The target was a methylated-DNA-[protein]-cysteine S-methyltransferase DNA binding domain-containing protein from the Microgenomates group.

Target sequence: MKLDKVFEIVSKIPKGKVMTYGQIAKILDTNPRLVGFALHRNKDIEKVPCHRVVKSDGHLATGYAHGGIEKQRDKLEQEGILFAGNRIDLQKSLFS

Starting minibinder sequence: GKREEIKRLIRQLILVYDKDEDKFEELFNDFFNVVESSEYAYVDLGEGESPEDALDIIIYLLAKIIIEYVEEGSDRSIEESVDLFMDKIR

In silico complex, binder last:
Amino acid sequence: MKLDKVFEIVSKIPKGKVMTYGQIAKILDTNPRLVGFALHRNKDIEKVPCHRVVKSDGHLATGYAHGGIEKQRDKLEQEGILFAGNRIDLQKSLFS
Amino acid sequence: GKREEIKRLIRQLILVYDKDEDKFEELFNDFFNVVESSEYAYVDLGEGESPEDALDIIIYLLAKIIIEYVEEGSDRSIEESVDLFMDKIR
């Protein structure tokens, strides 16, 4: 039940914005690692844009299931997210 | 030791997955507490990766094993799935 609610939250992240695992975990009163686990279950990346979920320091999580860090970065850049090195500026890109 | 406790917890996670969400969450938290206190929290991946990177990989591997066993109907036994996980974090 909590795990299914992760998908509902992520489905609402707009193009050009991101959320962190910690933000989602706080909403659901759970562990950020369990949020990460739940997102690996995602079978419909068009409905649930899991590539828009990132770490609290602005880095991308190692092991992004749909093609790895490079694929996740490509998707975010196509959506207008700017990287400084390997980090996203969360002040500019974070969805609240 | 920690290796055998990790194996036991993975077994339990597989067995309760999709059956008892509260128990799954409890076991999941226990699993990561054991992993964080173990040699596996600092897995050498050839680059001296940070503990956070090792834990990201462990989350991915755990999800992959559980999904393949429970949701996709793997031909592997539960023990084979546990052993596959342990081989990858060696």

All structures and outcomes below came from computational prediction, not from an assay.

The first variant changed binder Glu49 to Met, Ile59 to Glu and Tyr60 to Ala. Glu49 had no steady contact, Ile59 lay against target Arg33 and Phe37, and Tyr60 against target His40 and Ala65. The variant was predicted to bind more tightly and became the reference. Glu59 formed a salt bridge with target Arg33 and hydrogen bonds to His40 and the Phe37 backbone. Ala60 only grazed the target, and Met49 stayed clear. An acid probably suited these basic and polar neighbors, although no substitution was tested alone.

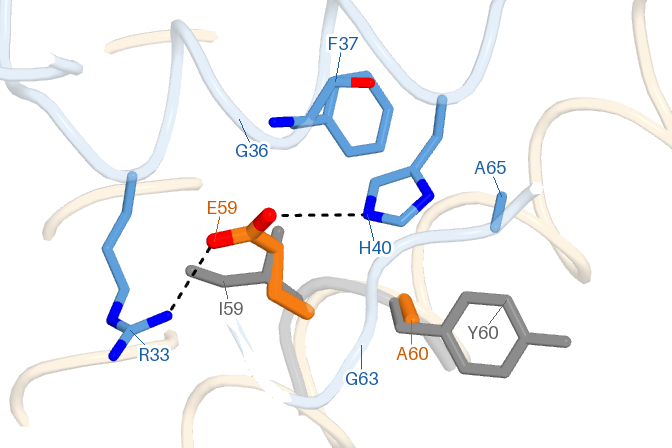
Ile59 to Glu and Tyr60 to Ala near target Arg33, Phe37 and His40, with old side chains gray, new ones orange and target residues blue. Dashes in these pictures mark polar contacts in a single prediction; some don't hold up in repeat predictions, and the text doesn't count them.

The next variant combined Glu25 to Ser, Glu59 to Trp and Ile67 to Gln. Glu25 had paired with target Lys2 and hydrogen-bonded to Thr30, Glu59 had engaged target Arg33 and His40, and Ile67 had rested on target His40 and Arg41. Predicted affinity decreased sharply. No reliable binding arrangement emerged, perhaps because two salt bridges were removed together.

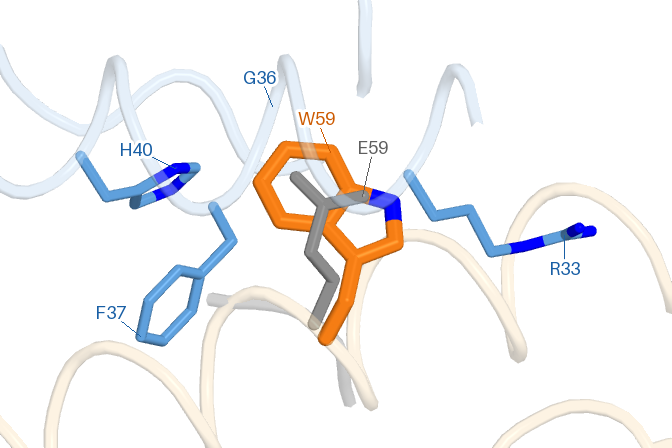
Glu59 to Trp beside target Arg33, Gly36, Phe37 and His40.

Binder Phe32, which lay against target Arg33, was then changed to Trp, and Ile67, against target His40 and Arg41, to Tyr. Computed binding went up, and both substitutions were carried forward. Trp32 still covered target Arg33. Tyr67 kept the isoleucine's partners, added packing with target Phe37 and hydrogen-bonded to its backbone, a bond that binder Glu59 lost. A ring tipped with a hydroxyl plausibly fitted this mixed aromatic and polar surface.

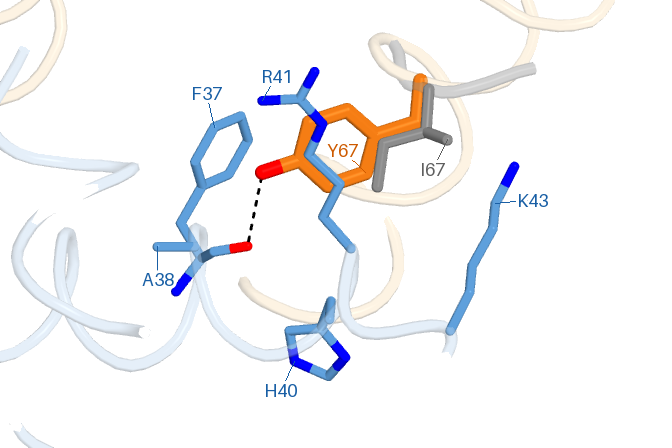
Ile67 to Tyr among target Phe37, His40 and Arg41.

Tyr17 to Phe was paired with Val35 to Ile. Tyr17, in a binder loop, had touched target Leu3 and Phe37 and hydrogen-bonded to Arg41, while Val35 had no persistent contact. This variant was expected to be a stronger binder and became the reference. Phe17 nestled against all three target residues, and neighboring binder Asp18 gained a salt bridge with target Arg41. Removing the hydroxyl may have freed the arginine for this charged partner. Ile35 remained off the interface.

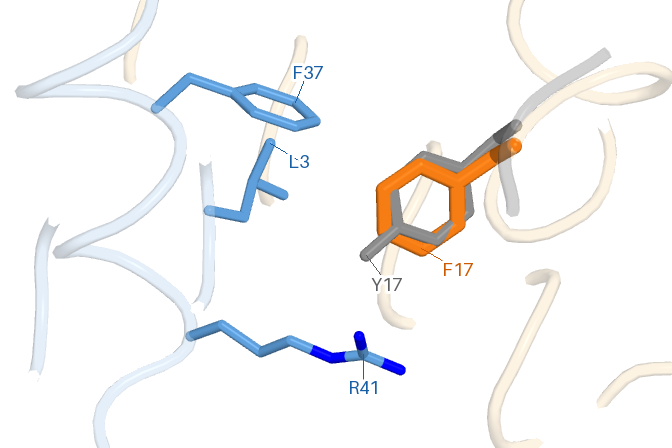
Tyr17 to Phe next to target Leu3, Phe37 and Arg41.

Another variant carried Phe28 to Met, Asp56 to Lys and Glu71 to Leu. Phe28 had covered target Arg33, Leu34 and Phe37. Asp56 had formed salt bridges with target Arg33 and Lys55, and Glu71 with target Arg41 and Lys43. Predicted affinity was far lower, and the complex could not be modelled with confidence. Losing an aromatic ring and two acids, with a lysine now facing positive charges, offered several possible causes.

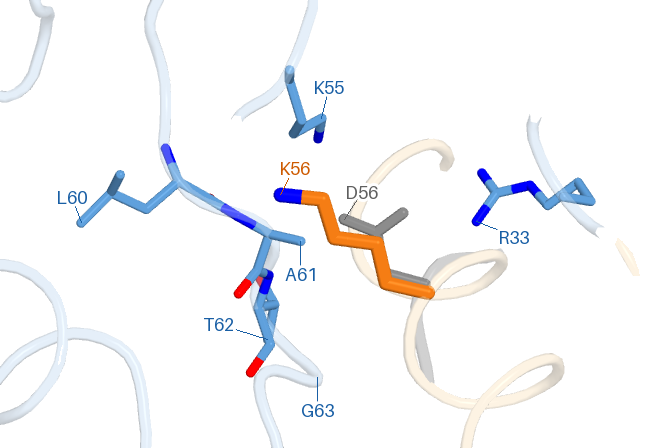
Asp56 to Lys, overlaid on the reference pose, near target Arg33, Lys55 and Thr62.

Glu21 to Gln and Ala63 to Ile were tested together. Glu21 had hydrogen-bonded to the backbone of target Met1, and Ala63 had sat against target Phe37 and His40. The variant was predicted to bind much more weakly. Gln21 made no steady contact, and Ile63 found no new partners. Binder Phe17 lost target Leu3, and binder Asp53 and Asp56 loosened their hold on target Thr62. The branched isoleucine may have wedged the surfaces apart, though the lost acid could also have mattered.

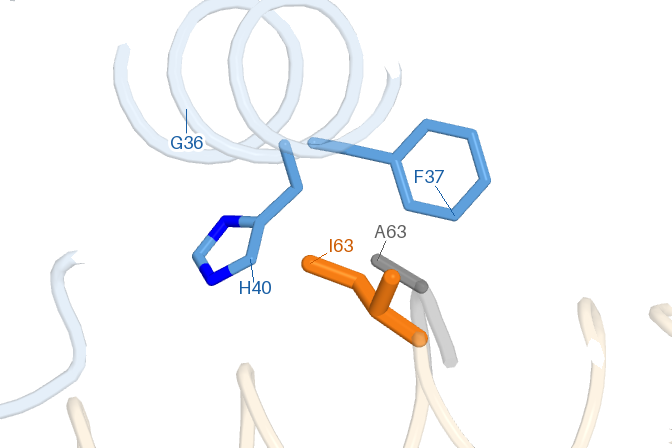
Ala63 to Ile facing target Gly36, Phe37 and His40.

Phe17 to Tyr and Trp32 to Phe restored two starting residues. Phe17 had contacted target Leu3, Phe37 and Arg41, and Trp32 target Arg33. Computed binding went down. Phe32 still met target Arg33, but Tyr17 retained only target Phe37, and the bridge from binder Asp18 to target Arg41 disappeared. This was consistent with the hydroxyl interfering near the arginine, although the smaller ring at position 32 may have contributed.

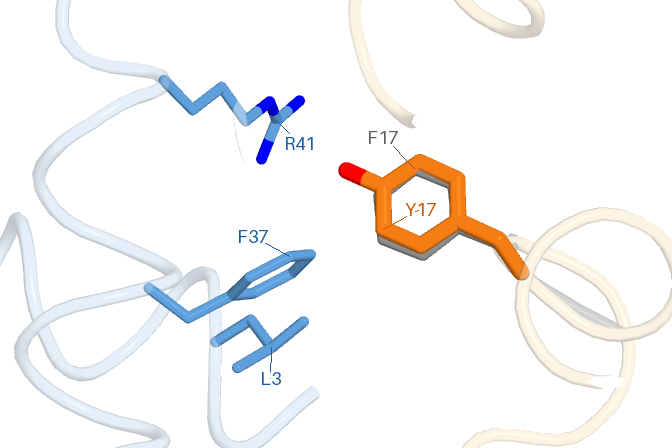
Phe17 to Tyr beside target Leu3, Phe37 and Arg41.

Binder Glu25 and Tyr67 were each changed to Gln. Glu25 had contacted target Lys2, Thr30 and Leu34, and Tyr67 had spanned target Phe37, His40 and Arg41. A large decrease in predicted affinity followed. Gln25 merely brushed target Thr30, Gln67 hardly reached target Arg41 and Lys43, and binder Asp18 lost its salt bridge. A neutral amide apparently replaced neither the charge at one site nor the broad ring at the other.

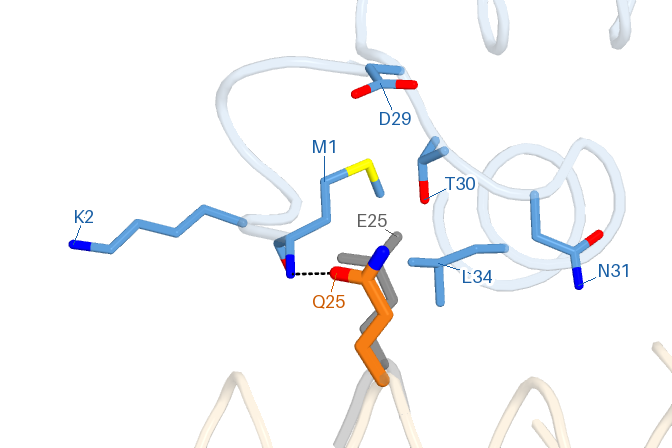
Glu25 to Gln near target Lys2, Thr30 and Leu34.

The following variant changed Glu52 to Asp and Glu68 to Asp. Glu52 had only grazed target Arg33 and Lys55, and Glu68 had no steady partner. Predicted affinity was essentially unchanged, so the reference was kept. Asp52 formed a salt bridge with target Lys55, while Asp68 made no lasting contact. The added bridge may have been too peripheral and exposed to water to count for much.

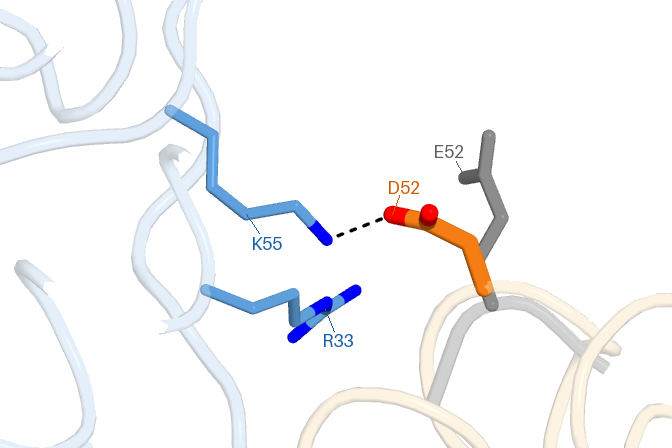
Glu52 to Asp near target Arg33 and Lys55.

Leu15 to Glu and Ile65 to Val altered two helical binder residues that had no steady target contact. Computed binding stayed about level, and neither substitution was retained. The new side chains also stayed off the target, which probably explained the tolerance.

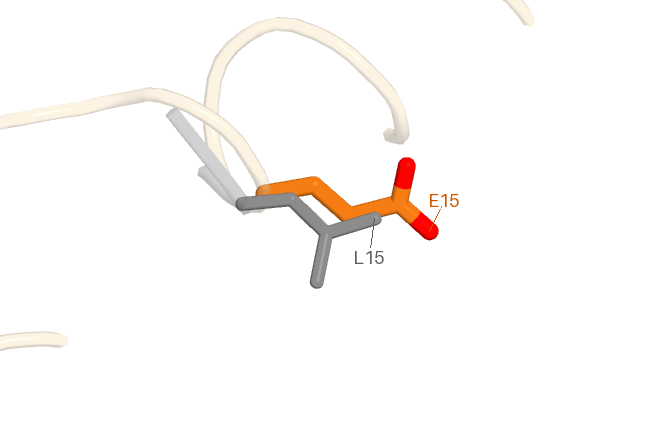
Leu15 to Glu, with no target residue close enough to be drawn.

Phe28 to Gln, Asp53 to Lys and Glu59 to Leu came next. Phe28 had lain across target Arg33, Leu34 and Phe37, Asp53 had hydrogen-bonded to target Thr62, and Glu59 had bonded to target Arg33 and His40. The variant was expected to be a far weaker binder, and no dependable pose was obtained. Since the starting design had accommodated isoleucine at position 59, leucine alone seemed an unlikely explanation. The lost ring and reversed charge probably contributed.

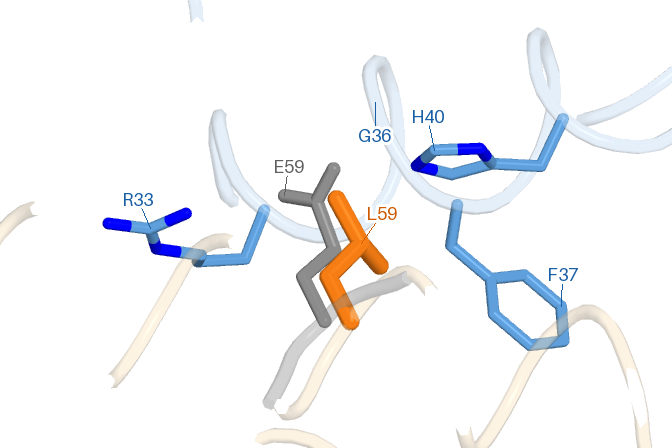
Glu59 to Leu, superimposed on the reference pose, beside target Arg33, Gly36, Phe37 and His40.

A further variant joined Asp56 to Gly with Glu59 to Lys. Both acids had paired with target Arg33, and Asp56 had also engaged target Lys55, Ala61 and Thr62. Computed binding dropped steeply. Gly56 scarcely touched target Gly63, and Lys59 contacted only target Gly36. Binder Glu36 picked up target Arg33, evidently without compensating. The lysine was probably repelled by that arginine, and glycine may also have destabilized the binder's third helix.

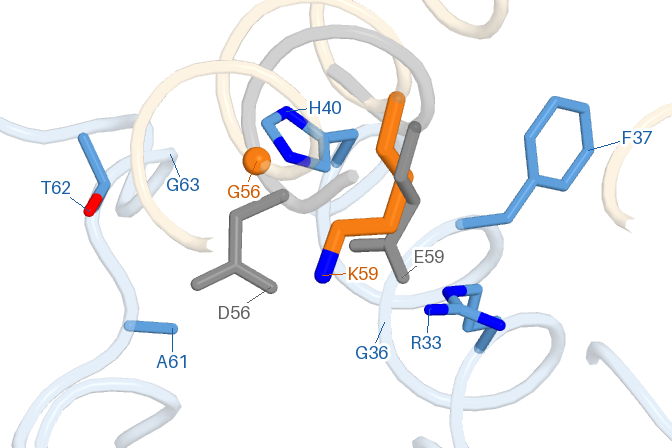
Glu59 to Lys and Asp56 to Gly opposite target Arg33, Gly36, His40 and Thr62.

Phe24 to Val, Ala60 to Gln and Ile66 to Met were introduced together. Phe24 and Ile66 had both leaned on target Phe37, while Ala60 had just reached target His40 and Gly63. Predicted affinity was much lower. Val24 lost contact, Met66 kept target Phe37, and Gln60 pressed on target His40 and Gly63. Binder Glu59 lost its hydrogen bond to target His40, and binder Asp18 its salt bridge. Thinner packing around target Phe37 and crowding at His40 were both plausible causes.

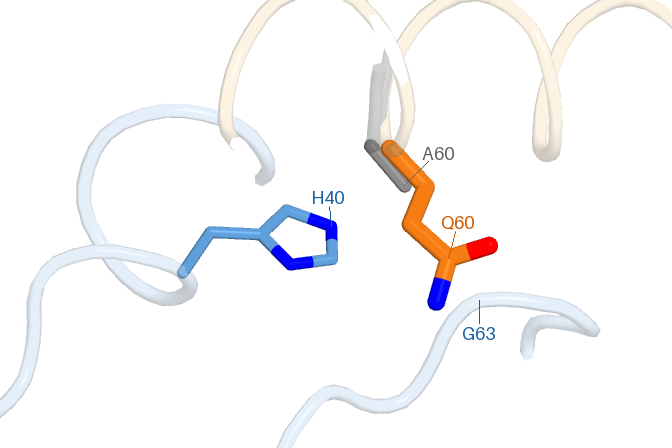
Ala60 to Gln next to target His40 and Gly63.

Leu55 to Asp was combined with Tyr67 to Gly. Binder Leu55 had made only marginal contact with target Arg33, whereas Tyr67 had covered target Phe37, His40 and Arg41. This variant was predicted to bind far more weakly. Asp55 formed no salt bridge, Gly67 only skimmed target Arg41, and binder Asp18 lost that arginine too. As with glutamine at position 67, removing the ring probably left this patch unsupported, although Asp55 may also have disturbed the binder's own packing.

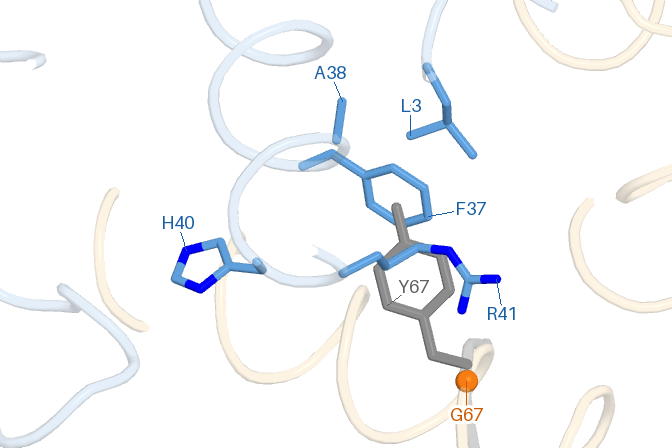
Tyr67 to Gly facing target Phe37, His40 and Arg41.

Binder Asn29, which hydrogen-bonded to target Asn31, was changed to Glu, and Ala60, at the fringe of target His40 and Gly63, to Lys. Predicted affinity decreased. Glu29 preserved the hydrogen bond and Lys60 packed against both target residues, so the contacts did not explain the decline. Added positive charge near a basic surface was one possibility.

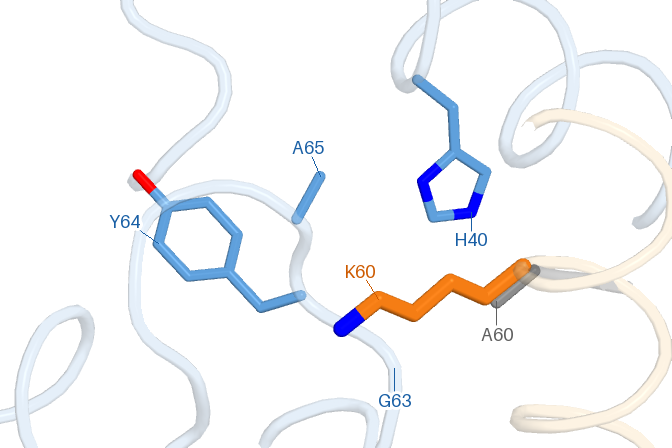
Ala60 to Lys near target His40, Gly63, Tyr64 and Ala65.

Another variant comprised Asp18 to Tyr, Phe28 to Gln and Glu52 to Gln. Asp18 had paired with target Arg41, Phe28 had covered target Arg33, Leu34 and Phe37, and Glu52 had lightly touched target Arg33 and Lys55. Computed binding went down substantially. Tyr18 made little contact with target Arg41, Gln28 kept target Leu34 and Phe37 but lost Arg33, and Gln52 remained marginal. The missing salt bridge and a polar amide on a hydrophobic patch probably both carried a cost.

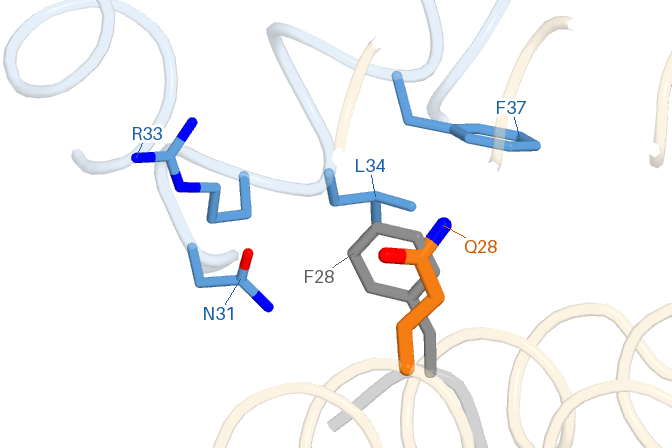
Phe28 to Gln among target Asn31, Arg33, Leu34 and Phe37.

The best design overall was the reference carrying Phe17, Trp32, Ile35, Met49, Glu59, Ala60 and Tyr67. It had a confidently modelled interface and was predicted to bind much more tightly than the starting design.

Final sequence: GKREEIKRLIRQLILVFDKDEDKFEELFNDFWNVIESSEYAYVDLGEGMSPEDALDIIEALLAKIIYEYVEEGSDRSIEESVDLFMDKIR

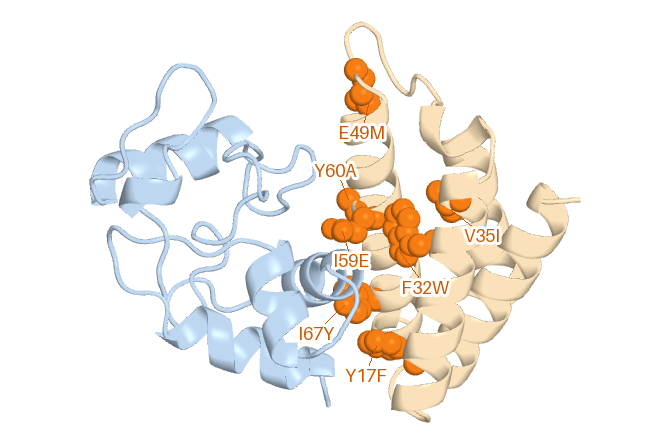
The final complex, with the target pale blue, the binder pale orange and side chains that differ from the start shown as orange spheres.

Overall, the predictions favored nonpolar and aromatic packing around target Phe37, bordered by acids facing the target's basic residues. Binder Phe17, Phe24, Phe28, Ile66 and Tyr67 surrounded that ring, with a small Ala63 where the surfaces came close, and binder Trp32 covered target Arg33. Among the binder's acids, Asp56 and Glu59 served target Arg33, Asp56 also reached Lys55, Asp18 and Glu71 served Arg41, and Glu25 served Lys2. Binder Glu21 and Asp53 added hydrogen bonds to target Met1 and Thr62, respectively.

The predictions disfavored neutralizing or reversing these acids, replacing the rings at binder positions 24, 28 and 67 with smaller or flexible side chains, restoring the hydroxyl at 17, and enlarging 60 or 63. Conservative changes at binder positions 52, 65 and 68, and an acid at 15, made little difference. Because every variant carried several substitutions, these preferences were inferred from combinations, not established position by position.